The target is a DUF1905 domain-containing protein.

Target sequence: MITFKAEIERFNEMGEKSGWTYVFIPQAIANQLKPDCRKSFRVKGKLDNVDIEGLSFVPMGEGNFIMALNAALRKKLRKEKGAVIELSLEEDKTFKIEMPEDLELCLADEPHLLKNFLKQPKSHQNWYINWLNTAKTEATRTKRIVKIVSAMDKDWDFGTMMRDGKPREEK

Starting binder sequence: NNESKDDFEDEMFEFVQMAVDMKEEKGGKTFPFELDGKDIELDLEKGETAEEFFKQIVKQLNQ

Folding the sequences together gives this model.
């Protein structure tokens, strides 16, 4: 468990419509959590007095990372850009993404659908689940479930599904 | 309103995180998706970091 303070920052690009809110994780801090890691990993612990689990450190180069603070987390913290938070973190080695019940029911409708989903690496299974969970409306979520089921019926991988069956550009 | 902007930014970051995950797992050369009614296509070969993929998204949103 490593304790440190960080300022809440916001990335703003020239002319961009929007940005995101984050804290910067210097290599020296990241190295204490997971030595010599340059790939994303999950953390758990506390931000101020707010318990967190399964948040991602996402690479920013040179062994540095960022950790995004989504809207729900910022509401719990009652803090925005410019505020300082205290982080008490360790690597979350047990974090796992659960199959949503509605997706599971749809894939269980035919044996080959679930088989084609489960034969993929766990990290790839998580891409479908994460994409599904980004849906902001039930209509969009339903459309995405239908697309996942259709892809499993055709034994497509995630990238092929997102391209609607079109081949990736190879040159 | 702030809730709509928050939802958009959360969704955008989720796609950035997915792009990083796909790059790390060598899950393809491009990553297409829809955001704010626009078709986005990230070049996974021309980025490695969250910031690099975010910049690709912003550039395409401004076109």
């Amino acid at each position: 468990m490593i304790t440190f303070k960080a300022e809440i920052e916001r990335f703003n690009e020239m002319g961009e419509k929007s940005g995101w809110t984050y804290v910067f994780i210097p290599q020296a801090i990241a190295n204490q959590l997971k030595p010599d890691c340059r790939k994303s990993f999950r953390v758990k612990g506390k931000l101020d007095n707010v318990d967190i689990e399964g948040l991602s450190f996402v690479p920013m180069g040179e062994g540095n990372f960022i950790m995004a603070l989504n809207a729900a987390l910022r509401k719990k913290l009652r803090k925005e850009k410019g505020a300082v938070i205290e982080l008490s973190l360790e690597e979350d080695k047990t974090f796992k993404i659960e199959m949503p019940e509605d997706l599971e029911l749809c894939l269980a409708d035919e044996p080959h659908l679930l088989k084609n989903f489960l034969k993929q690496p766990k990290s790839h299974q998580n891409w479908y689940i994460n994409w599904l969970n980004t849906a902001k409306t039930e209509a969009t979520r339903t459309k995405r479930i239908v697309k996942i089921v259709s892809a499993m019926d055709k034994d497509w991988d995630f990238g092929t599904m997102m391209r609607d069956g079109k081949p990736r550009e190879e040159k | 309103n702030n809730e709509s902007k928050d939802d958009f930014e959360d969704e955008m970051f989720e796609f950035v995180q997915m792009a990083v995950d796909m790059k790390e797992e060598k899950g393809g050369k491009t990553f297409p998706f829809e955001l704010d009614g626009k078709d986005i296509e990230l070049d996974l070969e021309k980025g490695e970091t969250a910031e690099e993929f975010f910049k690709q998204i912003v550039k395409q949103l401004n076109q």

All structures and effects on binding described here are predictions from modelled interfaces, not measurements.

## Mutant 1: D10A

Asp10, in the binder's first helix, rests against target Asn70 and hydrogen-bonds to the backbone of target Ala71. What D10A produces is weaker predicted binding, and the starting sequence remains the best design so far.

Alanine makes no steady contact with the target. Binder Glu11 gains a salt bridge to target Lys136, but this apparently cannot replace a well-placed hydrogen bond, which a methyl group has no way to form.

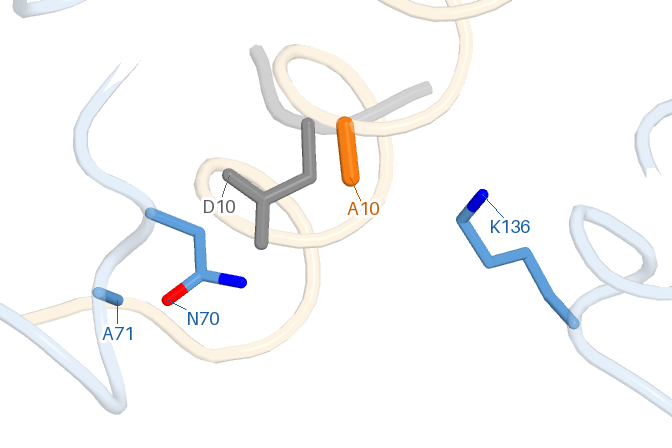
D10A, with the old side chain in gray, the new one in orange, and target Asn70, Ala71 and Lys136 in blue. The close-ups each come from a single predicted structure, whose polar contacts are dashed; some don't hold up in repeat predictions, and the text doesn't count them.

## Mutant 2: V20L

Further along the same helix, binder Val20 lies against target Val58. It would seem from the model that V20L leaves affinity where it was, so valine stays.

Leucine keeps that contact and also reaches target Pro59, while binder Met18 picks up target Asn130. Either aliphatic side chain probably covers this small hydrophobic patch well enough.

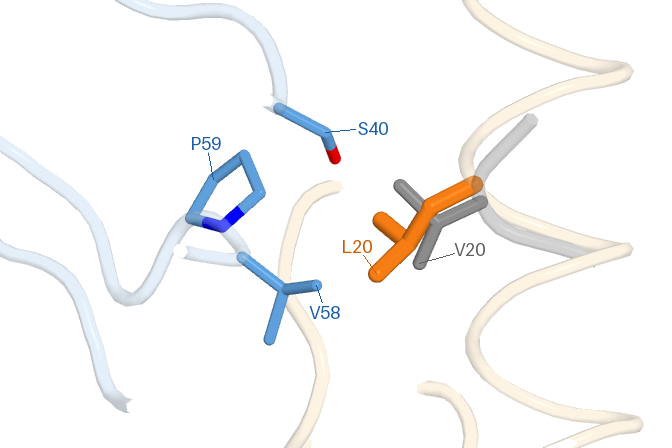
V20L beside target Ser40, Val58 and Pro59.

## Mutant 3: K29Q

K29Q removes the charge from a binder loop residue that only grazes target Arg168 and Glu170. In summary, predicted binding moves neither up nor down, and the mutation is set aside.

Gln29 settles against target Arg168, and binder Asp43 forms a salt bridge with target Lys171. These partners lie in the target's C-terminal tail, where contacts may be too mobile and exposed to contribute much.

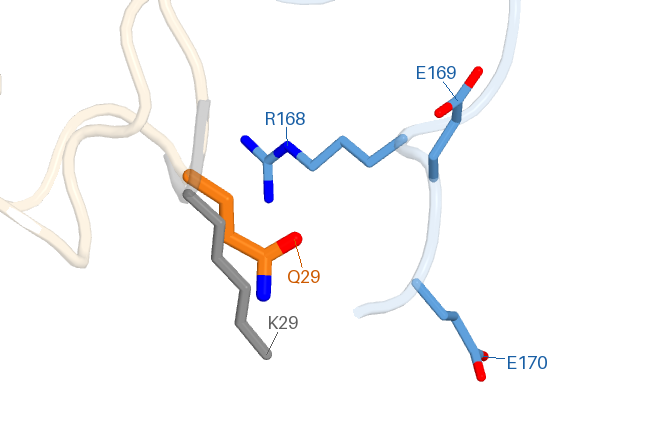
K29Q with target Arg168, Glu169 and Glu170.

## Mutant 4: E24R/K29L

This mutant pairs a leucine at loosely engaged Lys29 with a charge reversal in the binder's first helix. There, Glu24 contacts target Lys39 and Ser40, hydrogen-bonding to both the side chain and backbone of the serine. Per the model, E24R/K29L impairs recognition of the target, and neither mutation is kept.

Arg24 instead bonds to the backbone of target Arg38 and touches target Pro59, while Leu29 meets target Glu169. Losing the serine bonds and bringing a positive charge near a lysine are plausible costs, though this mutant cannot separate the two mutations.

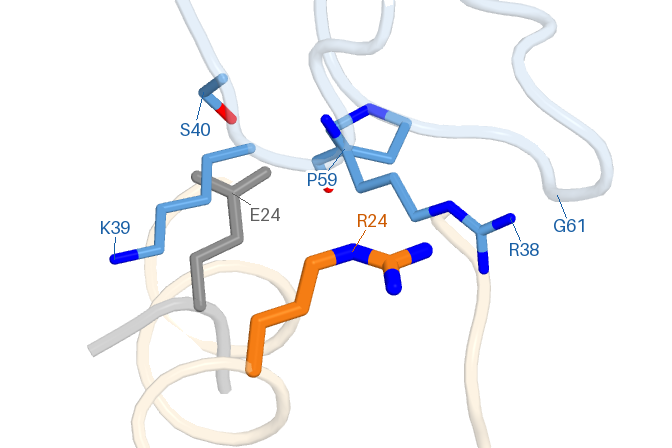
E24R among target Arg38, Lys39, Ser40, Pro59 and Gly61.

## Mutant 5: T49K

Binder Thr49, in the loop just before the second helix, leans on target Met60. When it is changed to lysine, the predicted outcome is a decline in binding, so threonine is retained.

Lys49 still touches Met60, but binder Glu51 no longer does. Binder Met12 and Glu25 also lose target Ser18 and Trp127, respectively, while other contacts appear. Threonine often caps the start of a helix, so replacing it may disturb how the binder sits, although the contacts do not establish this.

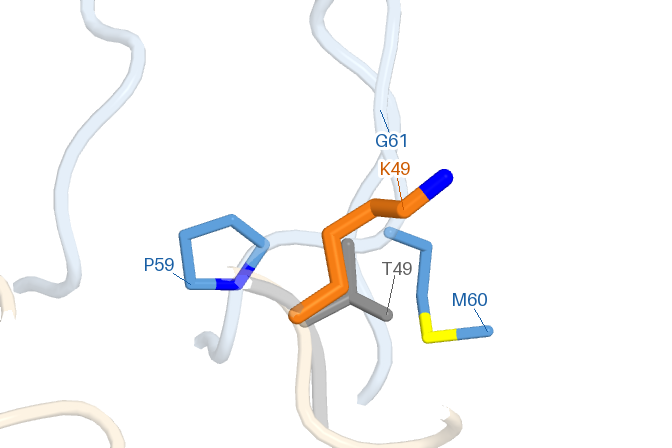
T49K next to target Pro59, Met60 and Gly61.

## Mutant 6: F8L

F8L shrinks a side chain in the binder's first helix that contacts target Ser18. Computationally, this mutant binds comparably to the best design so far, and it is not carried forward.

Leu8 only brushes target Ser18 and Lys136. Binder Glu9 gains a salt bridge to target Arg74, and binder Met12 loses target Gly19. Either these shifts cancel or the aromatic ring contributes little.

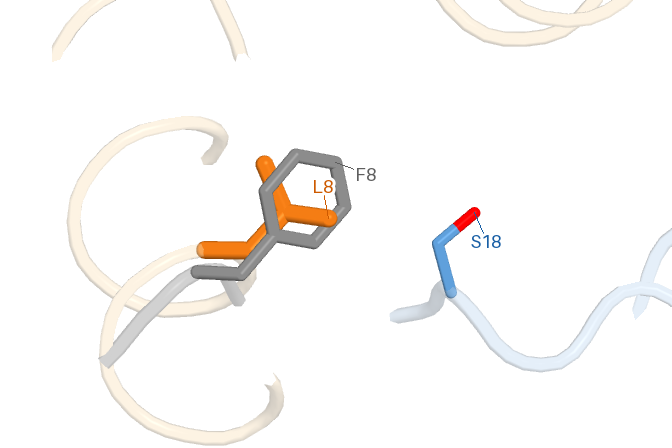
F8L near target Ser18.

## Mutant 7: D10F

D10F puts an aromatic ring where binder Asp10 contacts target Asn70 and bonds to the backbone of target Ala71. What it produces in the model is weaker binding, so aspartate stays.

Phe10 finds no steady partner. Binder Asp6 takes over both interactions, but binder Met12 slips from target Ser18 and Gly19 toward Trp20, and binder Glu14 leaves target Thr134. Since small and large nonpolar replacements both fare worse, the position probably needs aspartate's polar chemistry.

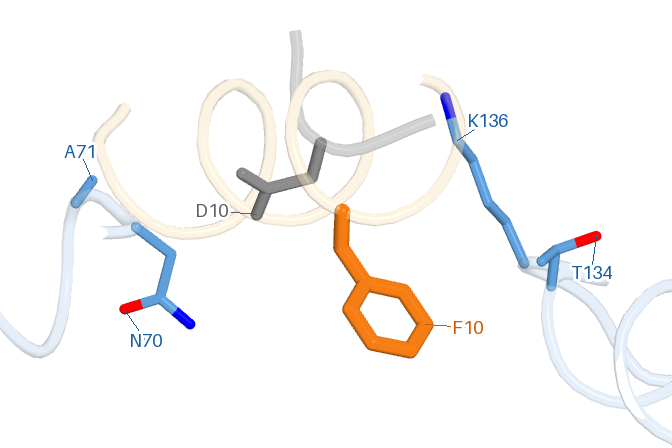
D10F with target Asn70, Ala71, Thr134 and Lys136.

## Mutant 8: G27S

Gly27, in the loop after the binder's first helix, makes only glancing contact with target Trp127. It would seem that G27S leaves predicted affinity unchanged, and the starting sequence is still the best design so far.

Serine skims target Trp127, Arg163 and Arg168 without settling on any of them. The loop evidently tolerates a side chain here, but this one may be too short to be useful.

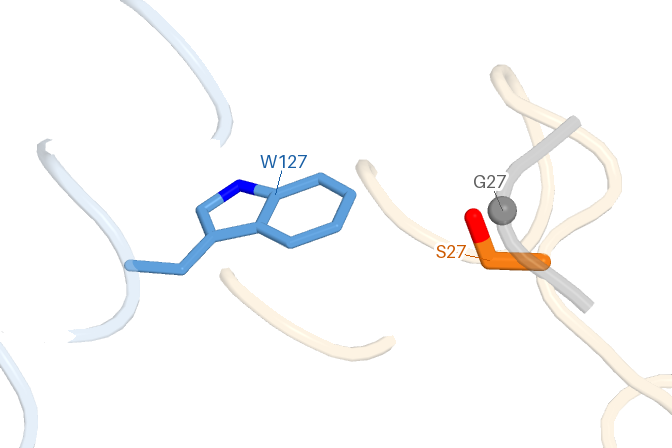
G27S alongside target Trp127.

## Mutant 9: G27Y

G27Y gives the same binder glycine, at the edge of target Trp127, a large aromatic side chain. In summary, predicted binding moves upward, and this mutant becomes the best design so far.

Tyr27 nestles against target His124, Trp127 and Gly159. It also hydrogen-bonds to the target's Asp157 and to the backbone of its Phe158 and Gly159, while binder Glu25 gains a bond to His124. The likely advantage is that tyrosine supplies both a broad ring for packing and a hydroxyl that reaches distant polar groups.

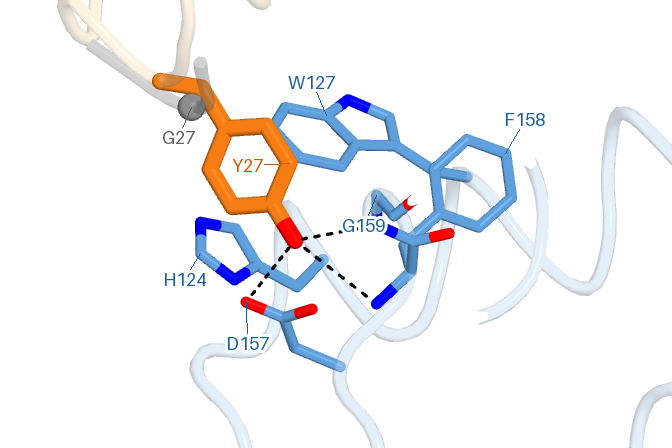
G27Y with target His124, Trp127, Asp157, Phe158 and Gly159.

## Mutant 10: V58I

With G27Y in place, the binder's own Val58, in its second helix, lightly touches target Met14 and Ser18. Per the model, V58I probably leaves recognition intact without improving it, so valine remains.

Ile58 and binder Lys55 both come to rest on target Glu13. An extra methyl group beside a charged loop residue presumably buries too little nonpolar surface to matter.

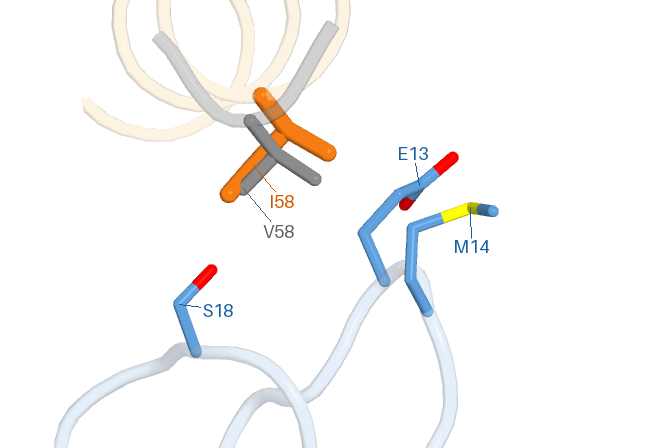
Binder mutation V58I near target Glu13, Met14 and Ser18.

## Mutant 11: E24K

Binder Glu24 still lies against target Lys39 and hydrogen-bonds to target Ser40. This time it alone is changed, to lysine. The computed outcome is a decline in binding, and the mutation is dropped.

Lys24 touches only target Pro59, and a bond from binder Asp21 to Ser40 does not make up the difference. Both positive residues tried here abandon the serine, which suggests that the site prefers a negatively charged hydrogen-bond acceptor.

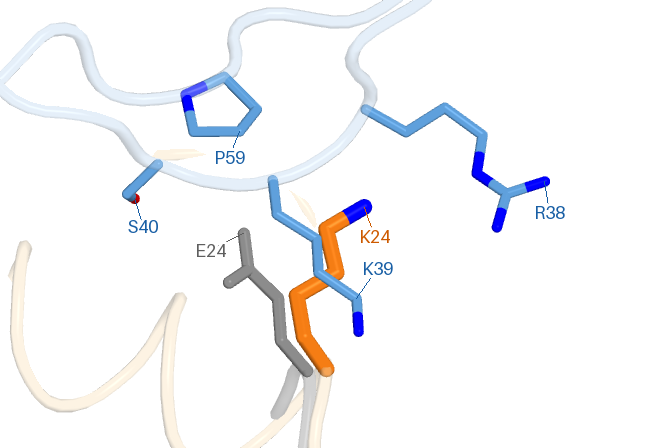
E24K beside target Arg38, Lys39, Ser40 and Pro59.

## Mutant 12: F33I

Phe33, on the binder's first strand, scarcely reaches target Met162. Computationally, the binder carrying F33I binds about as well as the best design so far, which keeps its phenylalanine.

Isoleucine makes the same marginal contact. The position appears too peripheral for an exchange between these hydrophobic residues to register.

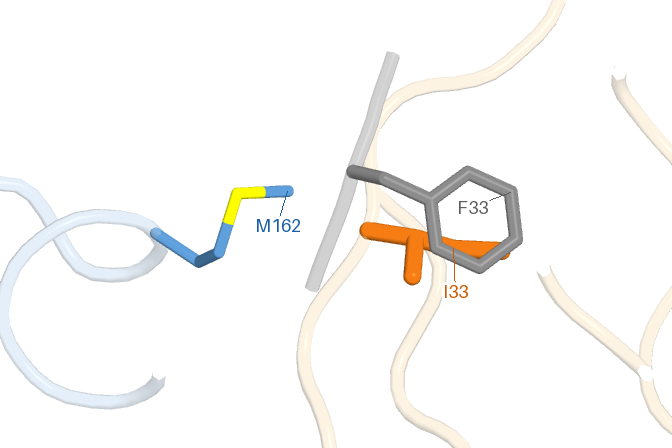
F33I and target Met162.

## Mutant 13: E25L/K29M

Two charged binder residues become hydrophobic. Glu25, late in the first helix, hydrogen-bonds to target Ser123 and His124 and lies against Trp127, whereas Lys29 merely skirts target Arg168 and Glu169. What E25L/K29M produces is weaker modelled binding, so both mutations are discarded.

Leu25 retains the tryptophan contact but cannot make the hydrogen bonds, and Met29 rests on target Glu169. The lost bonds are the likelier cause, given that K29Q is neutral, but neither mutation is tested alone.

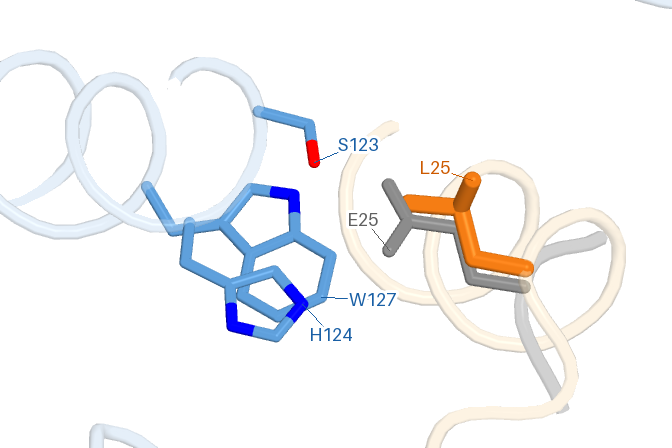
E25L with target Ser123, His124 and Trp127.

## Mutant 14: E14T

Glu14, midway along the binder's first helix, contacts target Thr134. It would seem that E14T leaves predicted affinity higher, and it joins G27Y in the best design so far.

Thr14 touches target Asn130 as well as Thr134. The glutamate had no salt bridge to the target, so a compact, neutral residue may fit against this helix while avoiding the cost of stripping water from a charge.

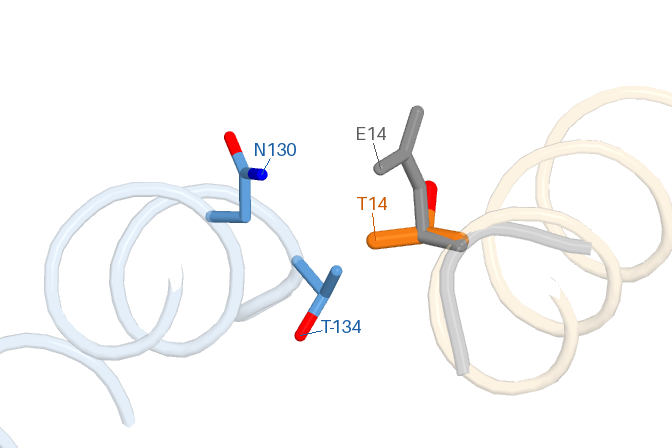
E14T facing target Asn130 and Thr134.

## Mutant 15: G28Y

G28Y places a second tyrosine in the binder loop, replacing a glycine in faint contact with target Arg168. In summary, predicted binding shows no shift, and glycine is kept.

Tyr28 lies against target Trp127, Phe158 and Gly159, bonding to target Asp157 and the Gly159 backbone. However, binder Tyr27 loses those same hydrogen bonds. The tyrosines seem to compete for one site, which shows why a new residue's contacts must be weighed against what its neighbours give up.

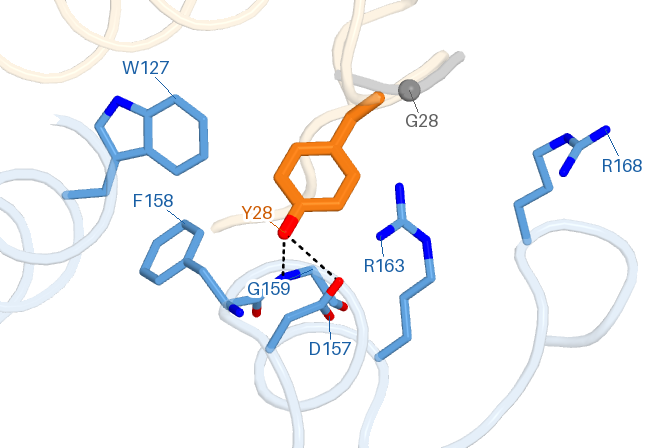
G28Y among target Trp127, Asp157, Phe158, Gly159, Arg163 and Arg168.

## Mutant 16: Y27R

Y27R replaces the binder tyrosine that sits against target His124, Trp127 and Gly159 and bonds to target Asp157 and the adjacent backbone. Per the model, the mutation impairs recognition, so tyrosine stays.

Arg27 keeps the histidine and tryptophan contacts and forms a salt bridge with Asp157, but the bonds to the backbone of target Phe158 and Gly159 disappear. A flexible side chain with a complementary charge is apparently worth less here than a rigid ring with a well-positioned hydroxyl.

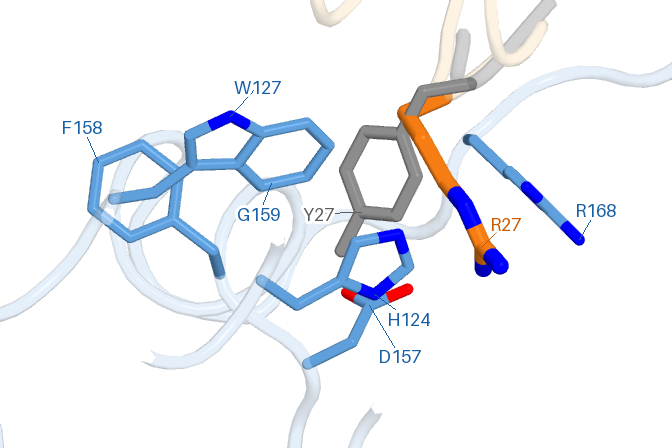
Y27R with target His124, Trp127, Asp157, Phe158, Gly159 and Arg168.

## Mutant 17: D21E/F54R

Binder Asp21, in the first helix, touches target Trp127, while binder Phe54, in the second, lies on target Glu13, Gly19 and Trp20. They are changed to glutamate and arginine, respectively. The predicted outcome is an improvement in binding, and both mutations enter the best design so far.

The longer Glu21 adds a hydrogen bond to Trp127. Arg54 lies along target Phe11, Ser18 and Trp20, forms a salt bridge with Glu13 and bonds to the Ser18 backbone. Binder Lys5 also trades an unfavorable approach to target Arg10 for a salt bridge with target Glu16. Arginine plausibly suits a loop that is both aromatic and acidic, but the gain could come from either mutation or both.

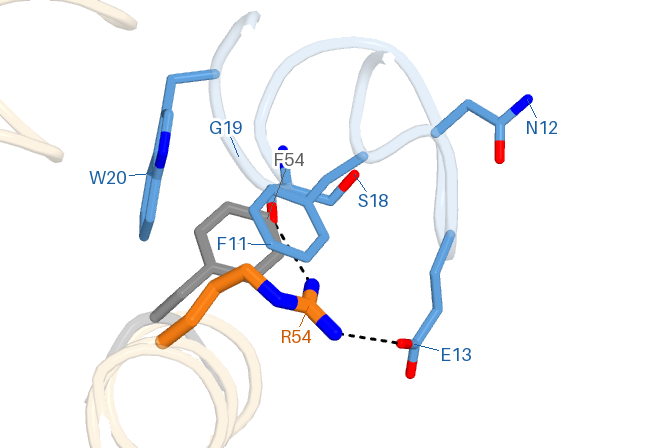
F54R beside target Phe11, Asn12, Glu13, Ser18, Gly19 and Trp20.

## Mutant 18: F13Y

F13Y adds a hydroxyl to a ring in the binder's first helix that sits among target Trp20, Val58 and Ala68. Computationally, the mutant binds on a par with the best design so far, and it is not adopted.

Tyr13 keeps the same partners. Elsewhere, binder Gln17 loses its hydrogen bond to target Ser56, and binder Lys29 gains a salt bridge to target Glu169. The ring probably does the work at this hydrophobic patch, with no evident benefit from the hydroxyl.

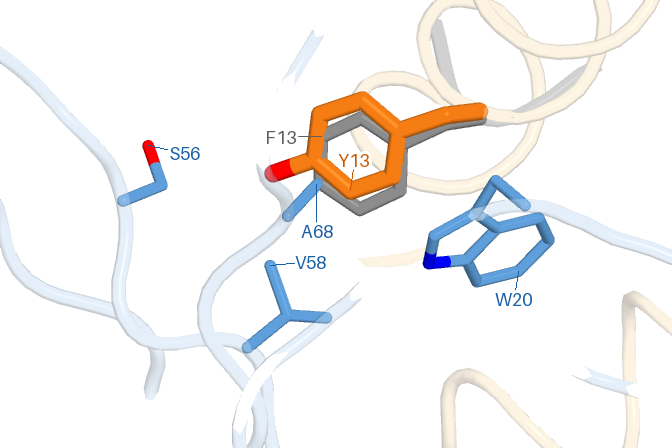
F13Y with target Trp20, Ser56, Val58 and Ala68.

## The best design and what the predictions favor

The best design overall carries E14T/D21E/G27Y/F54R. Its predicted binding is far better than that of the starting sequence, and its interface is modelled with confidence.

Final binder sequence: NNESKDDFEDEMFTFVQMAVEMKEEKYGKTFPFELDGKDIELDLEKGETAEEFRKQIVKQLNQ

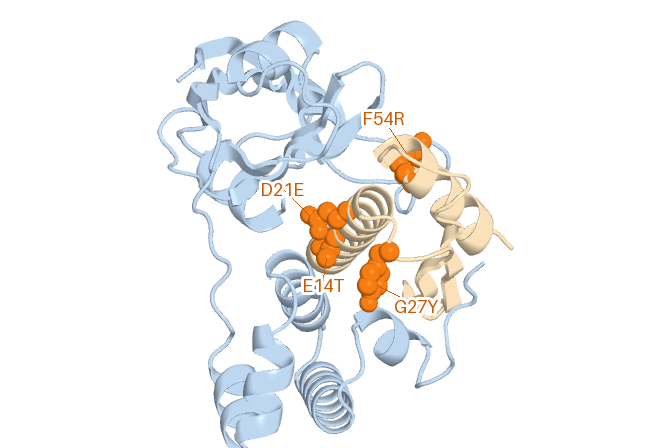
The final complex, with the target in pale blue, the binder in pale orange and the side chains of E14T/D21E/G27Y/F54R as orange spheres.

The predictions favor a binder whose first helix covers two hydrophobic areas. Binder Met12, Phe13, Val16 and Val20 meet the region around target Trp20 and Val58, while binder Phe15, Met18 and Met22 meet target Trp127, Trp131 and Phe158. Of these positions, only 13 and 20 are varied, and each accepts a similar, slightly larger side chain without benefit.

Around this core, the model prefers precisely placed hydrogen bonds: binder Asp10 to the backbone of target Ala71, binder Glu24 to target Ser40, and probably binder Glu25 to target Ser123 and His124. It favors tyrosine at binder position 27, combining ring packing with bonds around target Asp157, and a compact, neutral threonine at 14. Glutamate at 21 and arginine at 54 are favored as a pair, engaging target Trp127 and Glu13.

The predictions argue against nonpolar residues at binder position 10, positive charge at 24, arginine in place of Tyr27, lysine at 49 and, less certainly, leucine at 25. Little is gained from a second tyrosine at 28 or from the single mutations tried at peripheral positions 8, 29, 33 and 58. Modelled binding tends to improve when a side chain adds interactions while leaving the existing hydrogen bonds in place.